Shaping an antibody against a MaoC family dehydratase

Our target is a MaoC family dehydratase from Alphaproteobacteria. The site combines a loop-rich stretch near its N-terminus with neighbouring strands, and mixes charged side chains, notably arginines, with exposed backbone.

Here is the target: MPAVDRAYVGHRFRPVAAVVEPRRLHAFFKAIGETNPAVIDPDESGLVAIPPTYLFCLEMLDADNPFGFVEEIGIGIGDILHADQSFTYHRPVHVGDRLTFQARVSDIFDKKNGQLTFVIQHVAVTDQNGRLAAEIRRTFVIKQEAPLQ

And here is our starting antibody Fv: VH: QVQLLESGGKLVKPGGSLRLSCAASGFTFRDYEMIWIRQAPGKGLEWISYINRFNKYKIYADSLMGRFTISRDNAKNSLYLQMNSLRTEDTAVYYCARLVNETEDDPSDKLYIDHWGQGTLVTVSS VL: DIVMTQSPLSLPVTPGEPASISCRSSQSLQDFDGVNFLEWYLQKPGQSPQLLIYLASNRASGVPDRFSGSGSGTDFTLKISRVEAEDAGVYYCMQLFLLPDTFGGGTKVEIK

Predicted starting complex, target first:
Amino acid sequence: MPAVDRAYVGHRFRPVAAVVEPRRLHAFFKAIGETNPAVIDPDESGLVAIPPTYLFCLEMLDADNPFGFVEEIGIGIGDILHADQSFTYHRPVHVGDRLTFQARVSDIFDKKNGQLTFVIQHVAVTDQNGRLAAEIRRTFVIKQEAPLQ
Amino acid sequence: QVQLLESGGKLVKPGGSLRLSCAASGFTFRDYEMIWIRQAPGKGLEWISYINRFNKYKIYADSLMGRFTISRDNAKNSLYLQMNSLRTEDTAVYYCARLVNETEDDPSDKLYIDHWGQGTLVTVSS
Amino acid sequence: DIVMTQSPLSLPVTPGEPASISCRSSQSLQDFDGVNFLEWYLQKPGQSPQLLIYLASNRASGVPDRFSGSGSGTDFTLKISRVEAEDAGVYYCMQLFLLPDTFGGGTKVEIK
Repeated sequence: MPAVDRAYVGHRFRPVAAVVEPRRLHAFFKAIGETNPAVIDPDESGLVAIPPTYLFCLEMLDADNPFGFVEEIGIGIGDILHADQSFTYHRPVHVGDRLTFQARVSDIFDKKNGQLTFVIQHVAVTDQNGRLAAEIRRTFVIKQEAPLQ
Repeated sequence: QVQLLESGGKLVKPGGSLRLSCAASGFTFRDYEMIWIRQAPGKGLEWISYINRFNKYKIYADSLMGRFTISRDNAKNSLYLQMNSLRTEDTAVYYCARLVNETEDDPSDKLYIDHWGQGTLVTVSS
Repeated sequence: DIVMTQSPLSLPVTPGEPASISCRSSQSLQDFDGVNFLEWYLQKPGQSPQLLIYLASNRASGVPDRFSGSGSGTDFTLKISRVEAEDAGVYYCMQLFLLPDTFGGGTKVEIK
């Protein structure tokens, strides 16, 4: 199997925009069974802050092709062994905010003697004022054949 | 040696159209993302457009208001900028530039501009 | 858009003396791995810009050791330890962290 091309490091993806809508967020809380008033009720500003996992839902719901960015760099969905995310927050995000997701490939490296390829995606999340609100580190672990000797 | 050579800059009237070309040589053009940058006379540098390796995912400065289109032909090692509805404020030297997403010896590659063309002058005047 | 502010706007320098140029961004250029997406360019009179420093502190190939870049986050500095006549020109910083990519206004270095 061909390795993921390291020339993709630094590759920029098409930005995705999404609005934090109150009805979508309420439906999300209901779907995950979230009932904690500290999470679901408005804060002191009168606005509901969003949980980290909702950023991912926003990015995926409004994208033209939610899997397009893995395919764009030559990754078959069937070759993905694992995918995870971690979030770094800089500013709170509330209902009504307009968010822009700017993704790039930040690193590609191998582990387990070339059996696994790791692809790291950096996603910058900016608000309607262009200010960085969050960063998402998205990790894909890709299976590949053992290296030839 | 890496070379980027812009052409097509000339005097045009406001409302006119013009196509700029950037001929690439000395490297595998299809492996590099490309940008256009302009510099008005006596002014600083302004990024105007970006294109990925595949003639897809094209991004423009808001100041262009949809009037410009970037494209590339990897078979001809060429980058293009189609400029429509030209205005006097579009008068500038236009540069093509190569983005690098890795260094030869550094596997943790980063994004930067390493080469600029010599520029082509576009003058928009009555 | 990320605003890039350079100072000084003009910098007359005696040959052999050090020079220092500041670049400040309106928000951090540092990603979650600590990488700063800040570039420095020199545009010599009558020429196109050429890369000096990438990722805040790395000298591009062929750039003399007298050039160095430092800083992180929002505050960056280009230093020339001993200015030579060939260093005259306009120096620009640029960020590549967020689209659109944006440039500083430039610093004109003049040899006295």

Every structure and outcome here is computed, and no affinity has been measured. Antibody residues carry H: or L: for heavy or light chain, numbered sequentially along each; target residues have no prefix. Each step is compared with the template, the best design so far.

We begin with L:p.Leu99Gly. This CDR-L3 leucine rests against Arg12 and hydrogen-bonds through its backbone to Gln102. The prediction is much weakened binding, so the template stands. No reliable pose emerges. Glycine removes packing and adds flexibility, which this version of the interface may be unable to absorb.

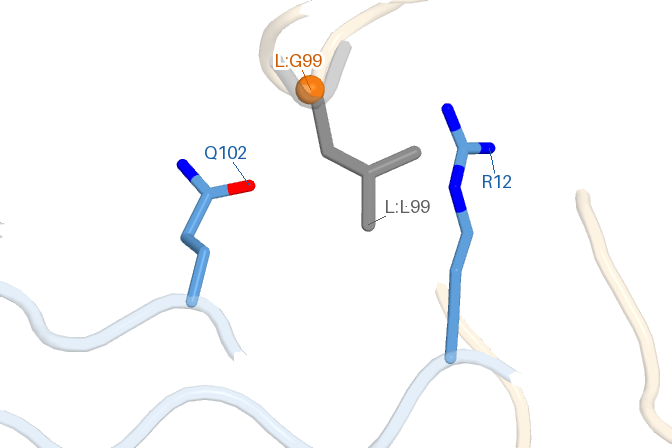
L:p.Leu99Gly overlaid on the template's pose near Arg12 and Gln102, with the old side chain gray, the new one orange and target residues blue. Each close-up shows one of several predicted models, with close polar atoms joined by dashes; the description keeps to bonds found in a majority of the models.

Next comes H:p.Arg53Met/L:p.Gln27Val. The CDR-H2 arginine forms a salt bridge with Asp5 and both touches and hydrogen-bonds to Tyr8; the CDR-L1 glutamine bonds to the backbone of Gly130 and Leu132. Predicted engagement fades, and we keep neither swap. The model cannot place this variant confidently. Both replacements remove polar groups, but we cannot apportion the cost.

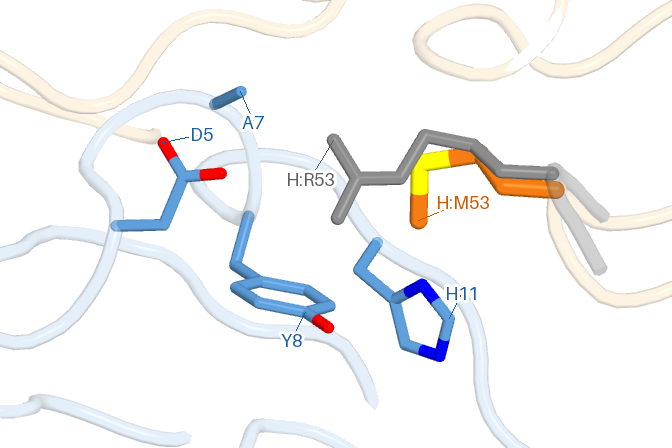
H:p.Arg53Met overlaid on the template's pose beside Asp5, Tyr8 and His11.

Now take H:p.Phe54Met/H:p.Leu111Ile. The CDR-H2 phenylalanine lies against Tyr8, while the CDR-H3 leucine grazes Gly10 and Arg12. Predicted binding is preserved, and the template stays. Methionine contacts Glu72 instead, and isoleucine settles on Gly10, apparently trading one modest contact for another.

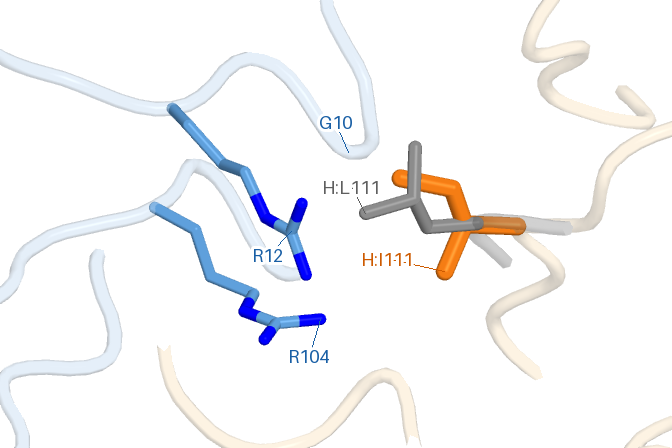
H:p.Leu111Ile with Gly10, Arg12 and Arg104.

Consider H:p.Tyr57Glu, in CDR-H2. The tyrosine leans on Arg14 and Glu72 and hydrogen-bonds to the latter. Introducing glutamate raises predicted affinity, giving us a new template. The carboxylate makes a salt bridge with Arg14 and a hydrogen bond to its backbone. That double grip probably outweighs the repulsion from nearby Glu72.

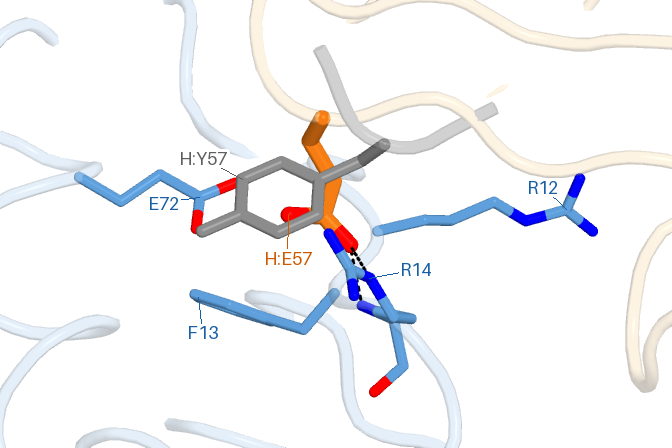
H:p.Tyr57Glu among Phe13, Arg14 and Glu72.

We turn to L:p.Phe32His/L:p.Leu96Pro. The CDR-L1 phenylalanine covers His122 and the strand around Glu135 and Arg137; the CDR-L3 leucine makes a backbone hydrogen bond to Arg12. The model says the pair greatly weakens the interface, so we drop it. There is no trustworthy pose to inspect. Histidine is smaller and more polar, and proline constrains the backbone; either could be responsible.

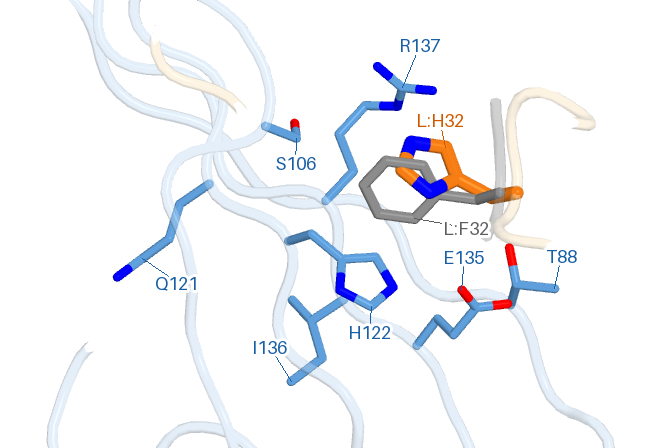
L:p.Phe32His overlaid on the template's pose near His122, Glu135, Ile136 and Arg137.

Our next swap is L:p.Leu98Ser, at a CDR-L3 residue that sits on Thr126. With serine in place, predicted binding is far weaker, and leucine stays. No dependable pose results, but a small polar group plausibly fails to supply the nonpolar cover this spot needs.

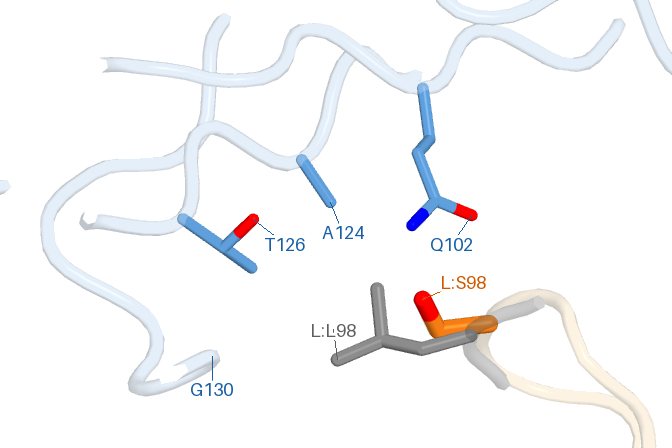
L:p.Leu98Ser overlaid on the template's pose near Gln102, Ala124 and Thr126.

Then we have L:p.Phe37Leu/L:p.Phe97Tyr. The first ring, in CDR-L1, lies against Arg104; the second, in CDR-L3, against His122 and Leu132. The computed verdict is sharply weakened binding, and the template holds. The pose is uncertain. Leucine gives up an aromatic face that suits arginine, while tyrosine brings a hydroxyl to a largely nonpolar contact; this step cannot separate the effects.

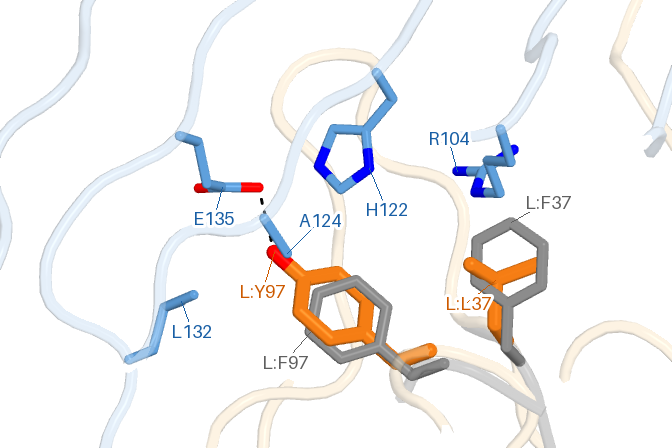
L:p.Phe37Leu/L:p.Phe97Tyr with Arg104, His122, Leu132 and Glu135.

On the heavy chain, we try H:p.Asn52Asp/H:p.Asp109Ser. The CDR-H2 asparagine touches His11, and the CDR-H3 aspartate just brushes Val9. Predicted engagement intensifies, and both swaps enter the template. H:Asp52 still touches His11 but puts negative charge near Glu72, while H:Ser109 finds no stable partner. These contacts do not explain the gain, and neither swap can claim it alone.

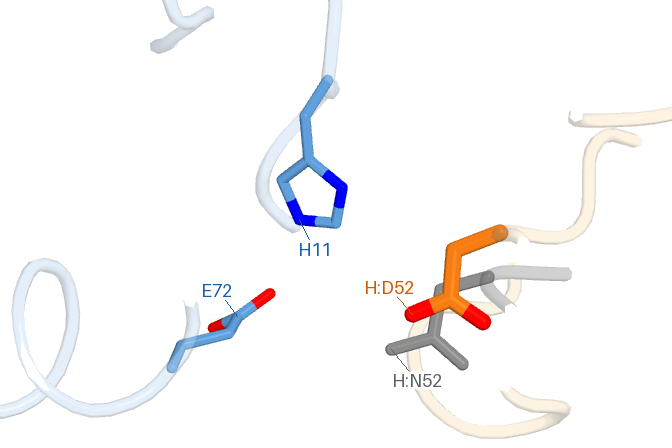
H:p.Asn52Asp beside His11 and Glu72.

Back in CDR-L3, L:p.Leu98Val/L:p.Leu99Gly replaces the leucines resting on Thr126 and Arg12, respectively. Binding is predicted to be preserved, so the template is unchanged. Valine lightly touches Thr126 and its neighbours, perhaps supplying nonpolar cover that serine could not. Glycine keeps the backbone bond to Gln102, and H:Ile59 now contacts Arg12. The same glycine was very costly earlier, so its effect seems to depend on context: the adjacent valine, the revised heavy chain, or both.

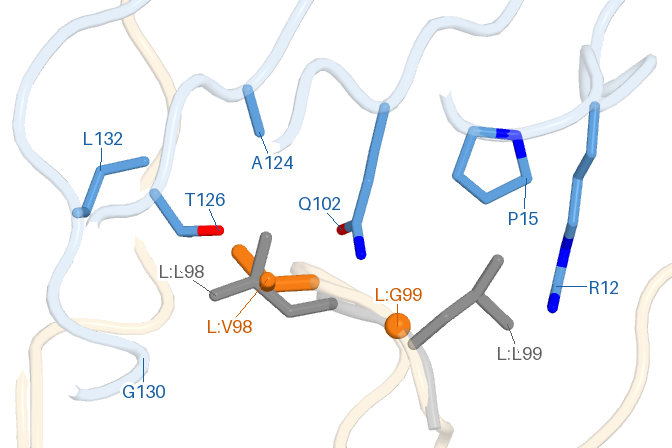
L:p.Leu98Val/L:p.Leu99Gly with Arg12, Gln102, Ala124 and Thr126.

Now for L:p.Phe32Met, where the ring contacts His122, Glu135 and Arg137. Methionine keeps predicted affinity about level and is not carried forward. It retains those contacts and the backbone bond to Glu135, and also reaches Thr88 and Ile136. Nonpolar bulk seems sufficient here, even without a ring.

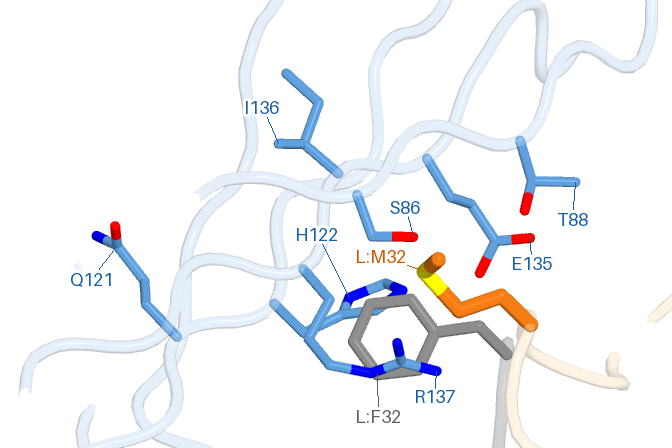
L:p.Phe32Met among Thr88, His122, Glu135, Ile136 and Arg137.

Next is H:p.Ser108Thr/L:p.Phe37Leu. The CDR-H3 serine skims Ser106, and the phenylalanine lies on Arg104. The model says this weakens the interface, so we keep the template. Threonine has no lasting contact, and leucine scarcely reaches Arg104. Both variants carrying this leucine lose ground, suggesting that the ring matters, although it is never swapped alone.

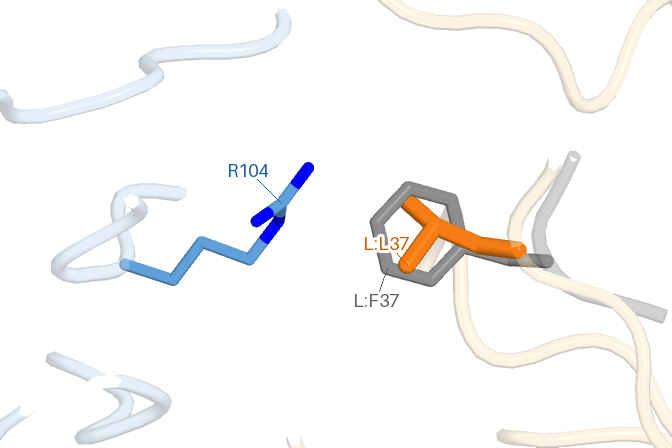
L:p.Phe37Leu beside Arg104.

With H:p.Asp52Ser we revisit the aspartate touching His11, close to Glu72. With serine there, predicted binding is stronger, and this becomes the template. Serine hardly touches His11, but H:Lys56 now contacts Glu72 and hydrogen-bonds through its backbone to Arg14. A smaller, neutral residue probably eases repulsion and lets CDR-H2 settle against the target.

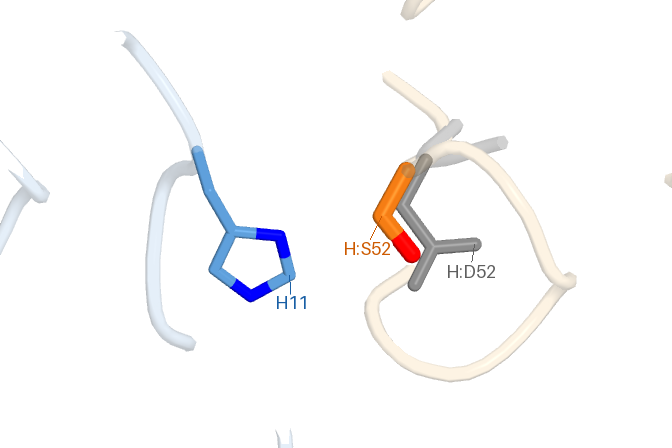
H:p.Asp52Ser beside His11.

Consider L:p.Phe97Lys, replacing the ring on His122 and Leu132. The prediction is weakened binding, so phenylalanine stays. Lysine forms a salt bridge with Glu135, but the ring's packing disappears, as does the backbone bond from L:Phe32 to Glu135. The new charge pair apparently cannot repay those losses.

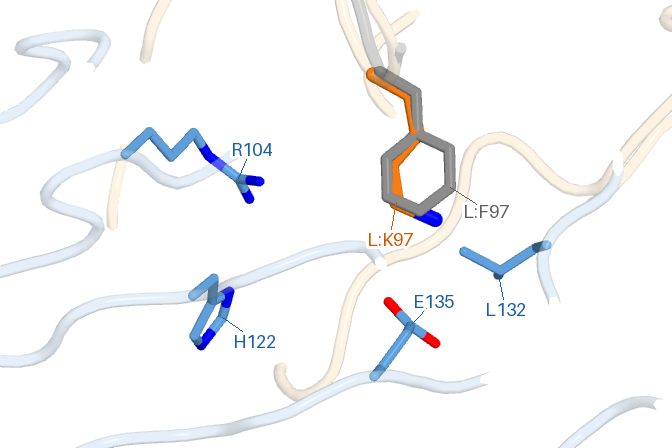
L:p.Phe97Lys with His122, Leu132 and Glu135.

We come to H:p.Leu99Gln, at a CDR-H3 position with no consistent target contact. Predicted engagement remains steady, and the template stands. Glutamine hydrogen-bonds to the backbone of Gly10, while L:Ser26 loses a backbone bond to Arg131, so the changes may simply cancel.

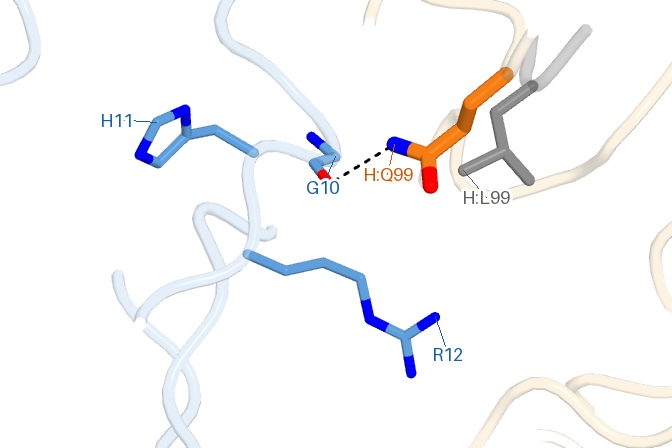
H:p.Leu99Gln near Gly10, His11 and Arg12.

The best design overall carries H:p.Asn52Ser/H:p.Tyr57Glu/H:p.Asp109Ser, with the light chain unchanged. It is predicted to bind far better than the start, with a confidently modelled interface in which H:Ser109 now makes a backbone hydrogen bond with Ser106.

Its sequence is: VH: QVQLLESGGKLVKPGGSLRLSCAASGFTFRDYEMIWIRQAPGKGLEWISYISRFNKEKIYADSLMGRFTISRDNAKNSLYLQMNSLRTEDTAVYYCARLVNETEDDPSSKLYIDHWGQGTLVTVSS VL: DIVMTQSPLSLPVTPGEPASISCRSSQSLQDFDGVNFLEWYLQKPGQSPQLLIYLASNRASGVPDRFSGSGSGTDFTLKISRVEAEDAGVYYCMQLFLLPDTFGGGTKVEIK

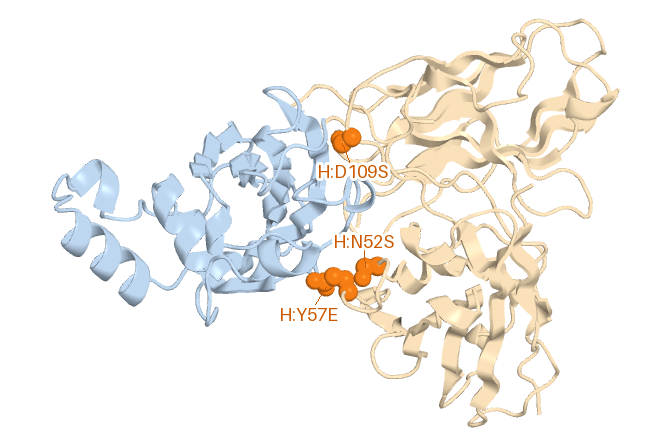
The final complex, with the target pale blue, the binder pale orange and side chains that differ from the start as orange spheres.

So what does this target want? On the heavy chain, the predictions favor glutamate at H:57 to grip Arg14, and a small neutral residue at H:52, avoiding another acid near Glu72. They support keeping H:Arg53 opposite Asp5 and L:Gln27 against the target's backbone, and serine at H:109, though each is tested only in a pair.

On the light chain, the predictions favor nonpolar cover: phenylalanine or methionine at L:32, phenylalanine at L:97 on His122 and Leu132, leucine or possibly valine at L:98, and probably a ring at L:37 against Arg104. Around these, L:Asp31, L:Asp33 and L:Asp101 pair with Arg104, Arg137 and Arg12 in the model, though none is varied. The predictions counsel caution with glycine at L:99 and proline at L:96, and argue against trading the packing at L:97 or L:98 for a polar or charged group, even one that offers a salt bridge.